Scientist: The target is the small ribosomal subunit protein uS8 from Alphaproteobacteria, possibly one domain of it.

Target sequence: MVVTDTISDMLTTIRNGLLLSKEFVKTPSSKIKLNLLKILQEEGFIKSFKENEIKKGIKEIKIDLSYTNGKPAIKIISRISKPGRRVYSKLKDLPSYFKGYGVTIVTTSKGIMTDKKARLENLSGEILCQVF

Starting nanobody, numbered sequentially along its chain: QVQLQESGGGLVQAGGSLRLSCAASGNSDLLYVMGWYRQAPGKEREFVAAINDYGQTIYADSVKGRFTISRDNAKNTVYLQMNSLKPEDTAVYYCASFVYPYWGQGTQVTVSS

Structure prediction before any mutation:
Amino acid sequence: MVVTDTISDMLTTIRNGLLLSKEFVKTPSSKIKLNLLKILQEEGFIKSFKENEIKKGIKEIKIDLSYTNGKPAIKIISRISKPGRRVYSKLKDLPSYFKGYGVTIVTTSKGIMTDKKARLENLSGEILCQVF
Amino acid sequence: QVQLQESGGGLVQAGGSLRLSCAASGNSDLLYVMGWYRQAPGKEREFVAAINDYGQTIYADSVKGRFTISRDNAKNTVYLQMNSLKPEDTAVYYCASFVYPYWGQGTQVTVSS
């Protein structure tokens, strides 16, 4: 049976929107998506996002895509850990060459954060996605 | 558990081309983002190019327009086509996984003037 991966759906929506040079995309809302998008905004990969209630009990996120000199701010965006195949890592073991080239976004005991923050707090966790 | 083996390095004159290959063994369905780094003598290892499983790519500014990264997921192999080579491209080139700490042993590329 097909396992639903709503995070992967959002990342695909973003990826397709960037390919078509859209100003924004929309995705059904969830708490984990909001936390992920907050990191993407703080790291400069998206311009902004806003949750809106479109019908009673149904919420949607508008994601404003970011471009520099006509090119997407996001060059690569990949879903790593999936419901059918989870990926965990001791973040201290990740090669330091990620420094300055992108972020790994992880779920830890203290919430969703970047690999940089997780390393500073000596945490490990599940690798949700990587963005460059 | 996953091993990366680079090949295709060698000696080439400036302006020439080489194609590097990186074969992954050990059943590498989890190699979502792969790429290349290089290290010249006395310098820090520097990023060259990366590709994900959707075909999205990123290149260092120093190689844009000259190098092309590609992958064949059926063969678990990533390629780096290097054209218009310059002496400053001389380095050991390493294939790497960006998800797991897997590195190849490196392949020497030497570009003579």
């Amino acid at each position: 049976m097909v396992v639903t991966d709503t995070i992967s759906d959002m990342l695909t929506t973003i990826r397709n929107g960037l390919l078509l040079s859209k100003e924004f995309v929309k995705t059904p809302s969830s708490k984990i998506k909001l936390n992920l998008l907050k990191i993407l905004q703080e790291e400069g990969f998206i311009k902004s996002f806003k949750e809106n209630e479109i019908k009673k009990g149904i919420k949607e996120i508008k994601i404003d895509l970011s471009y520099t000199n006509g090119k997407p701010a996001i060059k690569i965006i990949s879903r790593i850990s999936k419901p059918g195949r989870r990926v965990y890592s001791k973040l201290k073991d990740l090669p330091s060459y990620f420094k300055g080239y992108g972020v790994t976004i992880v779920t830890t005991s203290k919430g969703i954060m970047t690999d940089k923050k997780a390393r500073l707090e000596n945490l490990s966790g599940e690798i949700l996605c990587q963005v460059f | 558990q996953v091993q990366l083996q680079e090949s295709g390095g060698g000696l080439v004159q400036a302006g020439g081309s080489l194609r590097l290959s990186c074969a992954a063994s050990g059943n590498s369905d989890l190699l979502y983002v792969m790429g290349w780094y290089r290290q010249a003598p006395g310098k820090e290892r520097e990023f060259v190019a990366a590709i994900n499983d959707y075909g999205q790519t990123i290149y260092a500014d120093s190689v844009k327009g000259r190098f092309t990264i590609s992958r064949d997921n059926a063969k678990n192999t990533v390629y780096l086509q290097m054209n218009s080579l310059k002496p400053e491209d001389t380095a050991v080139y390493y294939c790497a996984s960006f998800v797991y700490p897997y590195w190849g042993q490196g392949t020497q590329v030497t570009v003579s003037s």

Structures and outcomes here are all computed, not measured: each mutation's effect is read from how a structure prediction model rates the interface.

First step: N52H/Y54E, both in CDR2. In the starting design, the binder's Asn52 lies against the target's Ile76 and hydrogen-bonds to Ser78, while Tyr54 sits on Arg15. Does N52H/Y54E help or hurt in the predictions?

Colleague: Hurts, by a large predicted margin, so the starting design remains the working design. The model no longer places the binder confidently, so there are no new contacts to read. One possible reason is that histidine doesn't replace asparagine's hydrogen bonding, but the two mutations can't be separated.

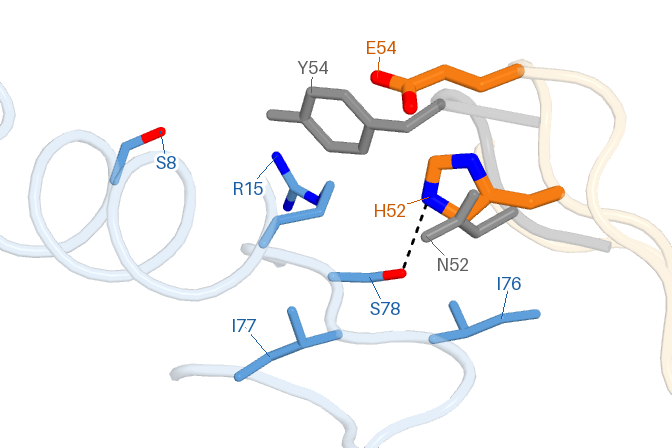
Close-up of N52H and Y54E near the target's Arg15, Ile76 and Ser78, with old side chains gray, new ones orange and target residues blue. Each close-up shows one of several predicted models, with close polar atoms joined by dashes; the text follows the consensus of the predictions, so the two can differ.

Scientist: Next, L30W/V99N. Leu30, in CDR1, rests on the target's Arg85, and Val99, in CDR3, on Ile80. Briefly: L30W/V99N and predicted binding?

Colleague: Impairs it, plainly, in the model's view; neither mutation is kept. Yet Trp30 still touches Arg85 and Asn99 still touches Ile80. Perhaps polar asparagine is a poorer neighbor than valine for the greasy isoleucine, though Trp30 could share the blame.

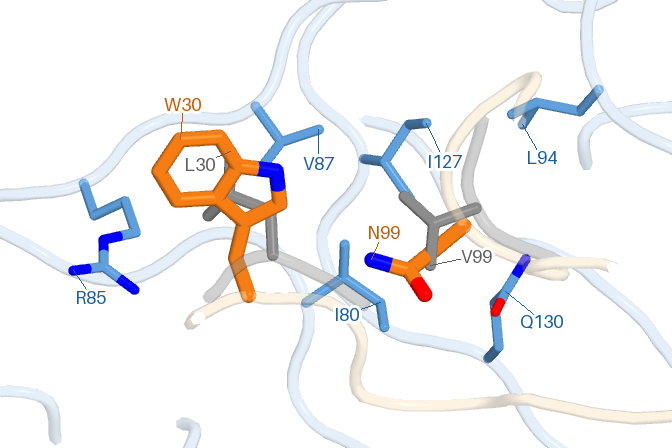
Close-up of L30W and V99N, with the target's Ile80, Arg85 and Val87 among the residues drawn.

Scientist: Now N52H again, this time with I58L. Asn52 has the contacts I gave before, and Ile58, also in CDR2, lies against the target's Lys75 and Ile76. Say we engineered N52H/I58L into the binder. Gain, loss, or no real change in predicted binding?

Colleague: Loss, and a large one by prediction. The working design is unchanged. Again the model offers no pose it trusts. Isoleucine to leucine is a mild swap between hydrophobic side chains, so N52H looks the likelier culprit, but this step alone doesn't prove it.

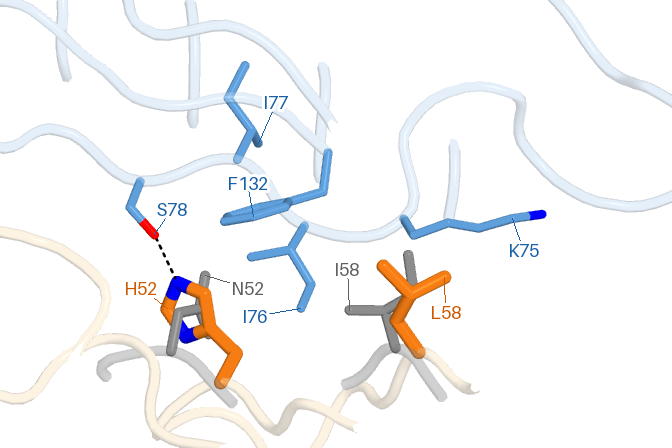
Close-up of N52H and I58L beside the target's Lys75, Ile76, Ser78 and Phe132.

Scientist: Then Y54W/Y100D. Tyr54 sits on the target's Arg15; Tyr100, in CDR3, sits on Val87. Does Y54W/Y100D help or hurt in the predictions?

Colleague: Hurts, with a far worse predicted result, and both mutations are dropped. Trp54 keeps Arg15, Asp100 forms a salt bridge with the target's Lys90, and the binder's Pro101 picks up Tyr97. On paper that looks respectable; the contacts don't explain the drop.

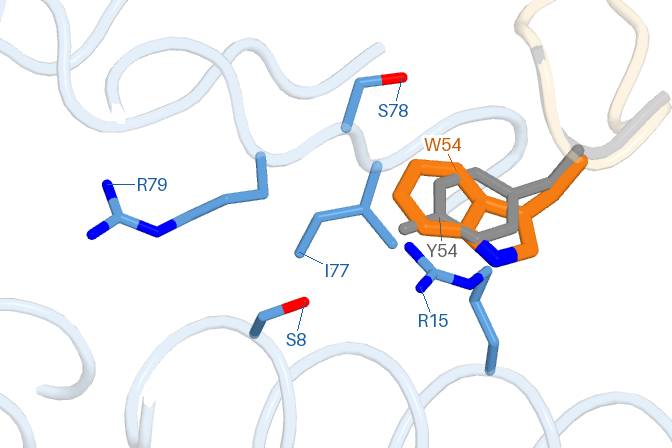
Close-up of Y54W near the target's Arg15, Ser78 and Arg79.

Scientist: Next is Y32E/T57I. Tyr32, in CDR1, lies on the target's Ile80, while Thr57, in CDR2, only grazes Lys75 and Ile76. Briefly: Y32E/T57I and predicted binding?

Colleague: No real effect is predicted, so the working design stays as it is. Glu32 still lies on Ile80, Ile57 still only grazes the same two residues, and the binder's Ile58 now reaches Tyr101. With so little rearranged, a near-tie makes sense.

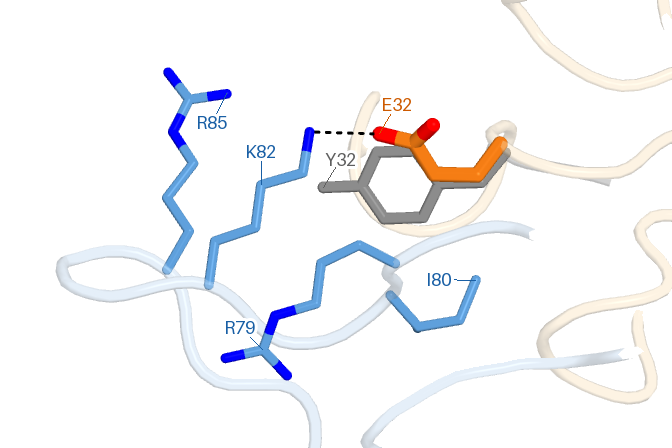
Close-up of Y32E near the target's Ile80, Lys82 and Arg85.

Scientist: Now aspartate at two tyrosines: Y32D/Y54D. Tyr32 touches the target's Ile80, and Tyr54 touches Arg15. Say we engineered Y32D/Y54D into the binder. Gain, loss, or no real change in predicted binding?

Colleague: Loss, a plain one in the predictions, and neither mutation is carried forward. Asp32 forms a salt bridge with the target's Arg85, and Asp54 another with Arg15. Tyr100's side chain also hydrogen-bonds to the backbone of Tyr88, but the binder's Phe98 loses its contact with Tyr97. Possibly the new charge pairs don't repay the loss of two large aromatic side chains.

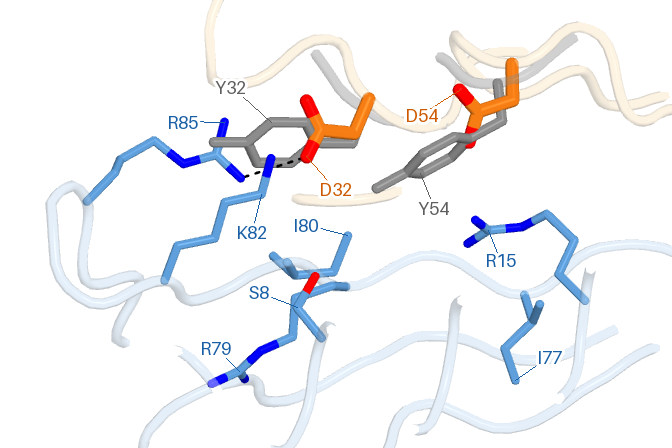
Close-up of Y32D and Y54D near the target's Arg15, Ile80 and Arg85.

Scientist: Next, L30G/N52D. Leu30 rests on the target's Arg85; Asn52 touches Ile76 and hydrogen-bonds to Ser78. Does L30G/N52D help or hurt in the predictions?

Colleague: Hurts, and the predicted loss is large. The working design keeps Leu30 and Asn52. Gly30 merely brushes Arg85, and Asp52 stays against Ile76 but no longer hydrogen-bonds to Ser78. That lost bond may matter, as may glycine's missing side chain; the step doesn't say which weighs more.

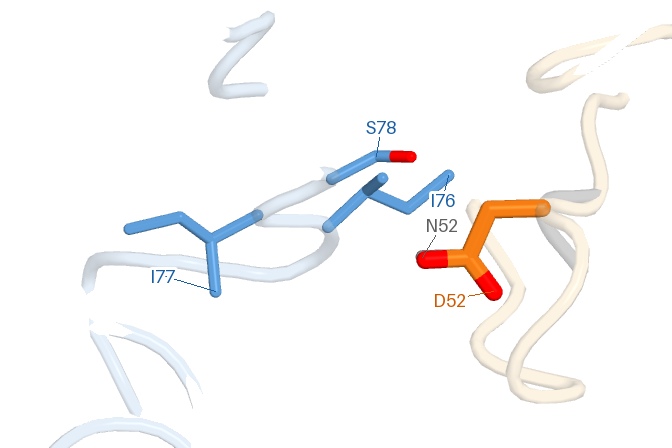
Close-up of N52D beside the target's Ile76, Ile77 and Ser78.

Scientist: Then Y32W/P101L. Tyr32 lies on the target's Ile80, and Pro101, in CDR3, against Asp93. Briefly: Y32W/P101L and predicted binding?

Colleague: Impairs it severely, according to the model, so both are discarded. The contacts would suggest otherwise: Trp32 covers Ile80 and Lys82, and Leu101 swaps Asp93 for Pro95 and Tyr97. Tyr54 gains a hydrogen bond to Arg15, while Tyr100 reaches Asp93 and the backbone of Tyr88. Nothing in that list accounts for the result.

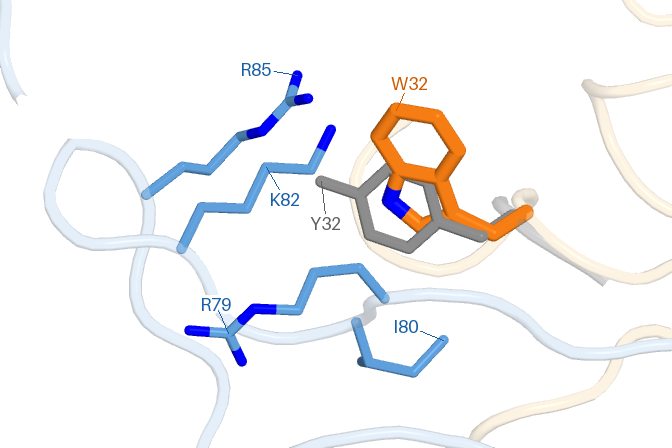
Close-up of Y32W near the target's Ile80, Lys82 and Arg85.

Scientist: Next, N52W/I58T. Asn52 has its contact with the target's Ile76 and its hydrogen bond to Ser78; Ile58 lies on Lys75 and Ile76. Say we engineered N52W/I58T into the binder. Gain, loss, or no real change in predicted binding?

Colleague: Loss, again large in the predictions, and the working design stands. No trustworthy pose comes back. Tryptophan is much bulkier than asparagine and may not fit the same spot, though threonine also gives up some of isoleucine's greasy surface.

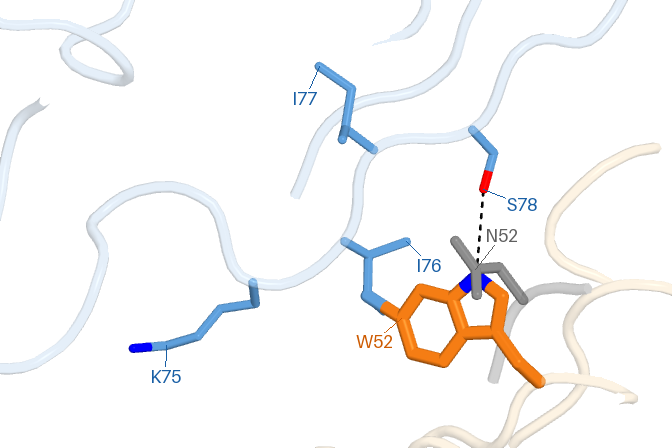
Close-up of N52W beside the target's Lys75, Ile76 and Ser78.

Scientist: Now Q56H/S97I. Gln56, in CDR2, touches the target's Arg15 and Ile76, and its side chain hydrogen-bonds to Arg15 and to the backbone of Ile77. Ser97, in CDR3, just grazes Tyr97. Does Q56H/S97I help or hurt in the predictions?

Colleague: Hurts, with a large predicted drop; neither is kept. The binder isn't placed confidently. Histidine may fail to reproduce both of glutamine's hydrogen bonds, but S97I comes along with it, so that remains a guess.

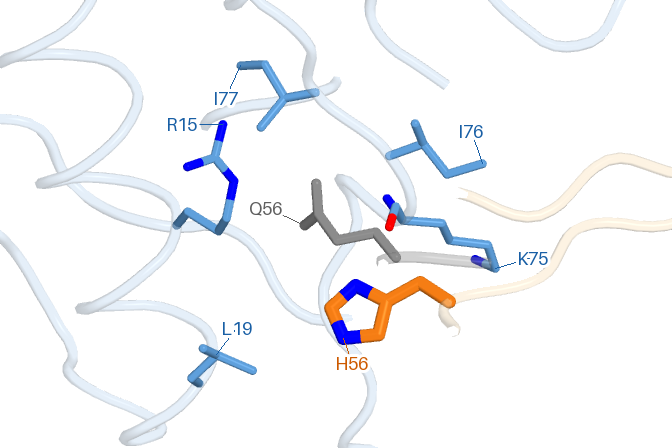
Close-up of Q56H near the target's Arg15, Ile76 and Ile77.

Scientist: Next, D29Y/Y100F. Asp29, in CDR1, forms a salt bridge with the target's Arg85; Tyr100 lies on Val87. Briefly: D29Y/Y100F and predicted binding?

Colleague: No clear effect in the model, so neither is adopted. Tyr29 lies against Arg85 without the salt bridge, and Phe100 still covers Val87. Phenylalanine keeps the aromatic ring that touches Val87, which fits the small change.

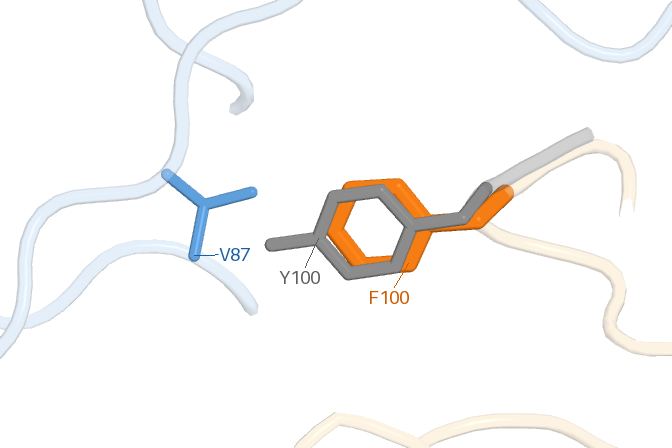
Close-up of Y100F beside the target's Val87.

Scientist: Then I58L/Y100R. Ile58 lies on the target's Lys75 and Ile76, and Tyr100 on Val87. Say we engineered I58L/Y100R into the binder. Gain, loss, or no real change in predicted binding?

Colleague: Gain, a clear one by prediction, and both mutations enter the working design. Leu58 touches Lys75 and Ile76 and also reaches Tyr101 and Phe132. Arg100 only skims Val87, Tyr88 and Tyr97. Leucine's wider hydrophobic contact is the likelier source, but neither mutation is tested alone.

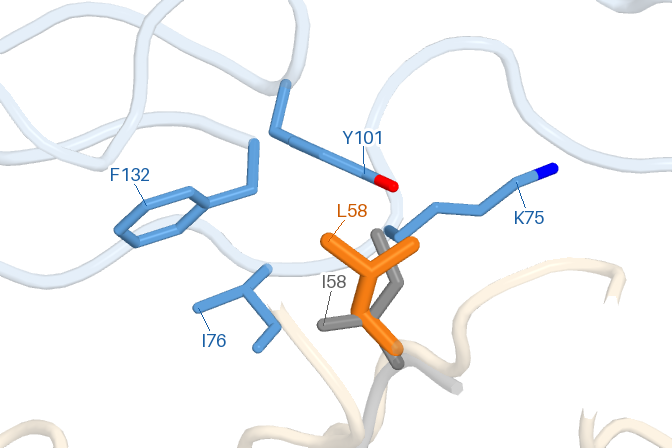
Close-up of I58L beside the target's Lys75, Ile76, Tyr101 and Phe132.

Scientist: From that design, N52H/L58D. Asn52 now touches the target's Ile76 and hydrogen-bonds to Ser78 and the backbone of Ile77; Leu58 has the four contacts you just listed. Does N52H/L58D help or hurt in the predictions?

Colleague: Hurts, far worse than the working design by prediction, which therefore keeps Asn52 and Leu58. The pose is lost. A charged aspartate is a poor match for Ile76 and Phe132, although N52H may be enough to do the damage.

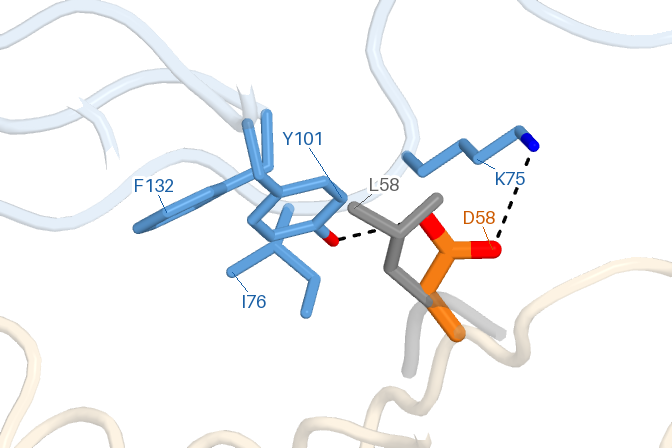
Close-up of L58D beside the target's Lys75, Ile76, Tyr101 and Phe132.

Scientist: Now D29Q/Y32Q, both in CDR1. Asp29 forms its salt bridge with the target's Arg85, and Tyr32 lies on Ile80. Briefly: D29Q/Y32Q and predicted binding?

Colleague: Improves it, clearly, in the model, and both mutations are carried forward. Gln29's side chain hydrogen-bonds to the backbone of Arg85 and touches Arg85 and Val87. Gln32 stays on Ile80 and hydrogen-bonds to its backbone. Ser97 loses a hydrogen bond from its own backbone to Tyr97. The new side-chain hydrogen bonds may explain the gain, with credit shared between the pair.

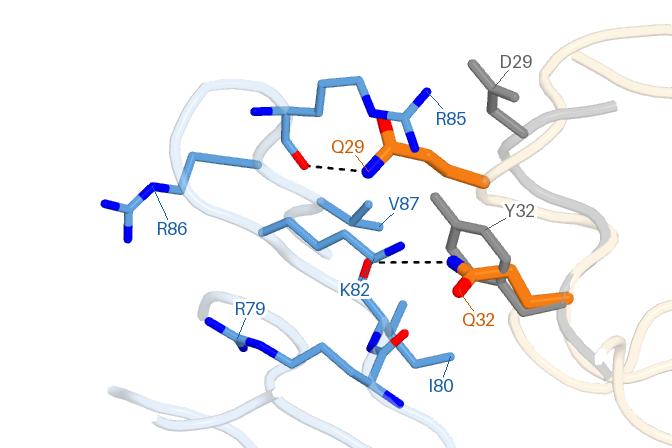
Close-up of D29Q and Y32Q near the target's Ile80, Arg85 and Val87.

Scientist: Next, Q56N/F98D. Gln56 still has its contacts with the target's Arg15, Ile76 and Ile77. The binder's Phe98, in CDR3, lies against the target's own Phe98, and its backbone hydrogen-bonds to Gln130. Say we engineered Q56N/F98D into the binder. Gain, loss, or no real change in predicted binding?

Colleague: Loss, and a large one in the predictions, so neither is taken up. The model has no confident placement. Aspartate puts a charge where an aromatic ring met another ring, a plausible cause, but asparagine's shorter reach at 56 could contribute.

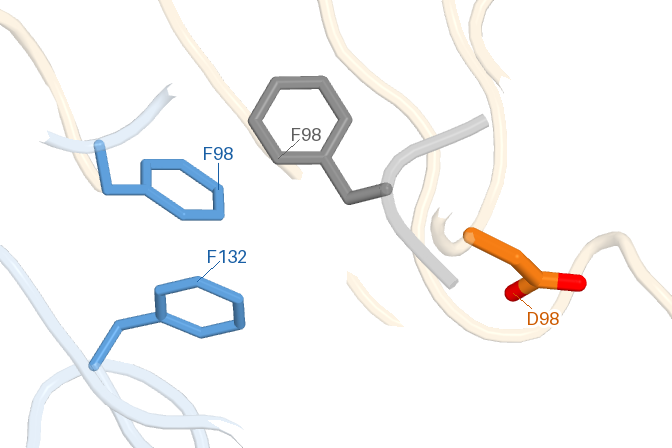
Close-up of F98D, laid onto the earlier design's pose, beside the target's Phe98 and Phe132.

Scientist: So which design is the overall best?

Colleague: The one carrying D29Q, Y32Q, I58L and Y100R, predicted to be clearly better than the start. In its model, Arg100's side chain hydrogen-bonds to the backbone of Tyr88.

Final design: QVQLQESGGGLVQAGGSLRLSCAASGNSQLLQVMGWYRQAPGKEREFVAAINDYGQTLYADSVKGRFTISRDNAKNTVYLQMNSLKPEDTAVYYCASFVRPYWGQGTQVTVSS

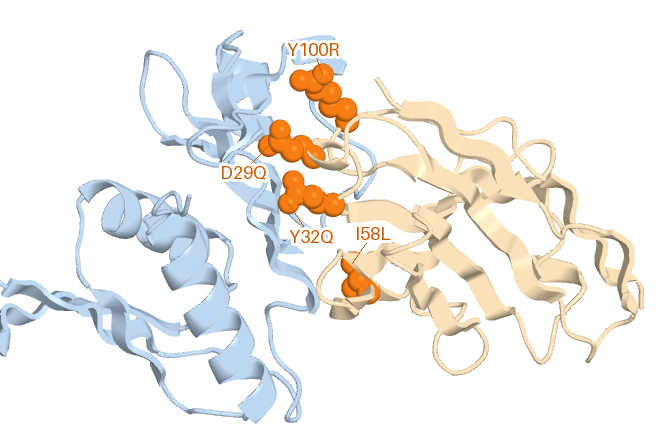
The whole final complex, with the target pale blue, the binder pale orange and the side chains that differ from the start as orange spheres.

Scientist: What does this target want from a binder, then?

Colleague: The predictions favor a CDR2 that matches a mixed patch. Position 52 wants asparagine, beside Ile76 and Ser78: histidine, tryptophan and aspartate all come with large losses, each time alongside another mutation. Position 56 favors glutamine, which bonds to Arg15 and the backbone of Ile77; histidine and asparagine both appear in failed pairs. Position 58 favors a hydrophobic side chain, with leucine in the best design and threonine and aspartate only in losing pairs.

Tyrosine at 54 is worth keeping on Arg15, since glutamate, tryptophan and aspartate all appear in losing steps. In CDR3, Phe98 looks best left aromatic, though its one replacement is tested in company.

Scientist: And where is there room to change?

Colleague: At 29, 32 and 100. Glutamine suits 29 and 32 as a pair, near Arg85 and Ile80, and 32 also tolerates glutamate, but aspartate and tryptophan there sit in losing pairs. Position 100 accepts phenylalanine, and arginine is in the best design, while aspartate falls in a losing pair. Above all, avoid putting a charge at 58 or 98, where the target offers hydrophobic surface, and don't trust a new salt bridge to make up for lost contacts.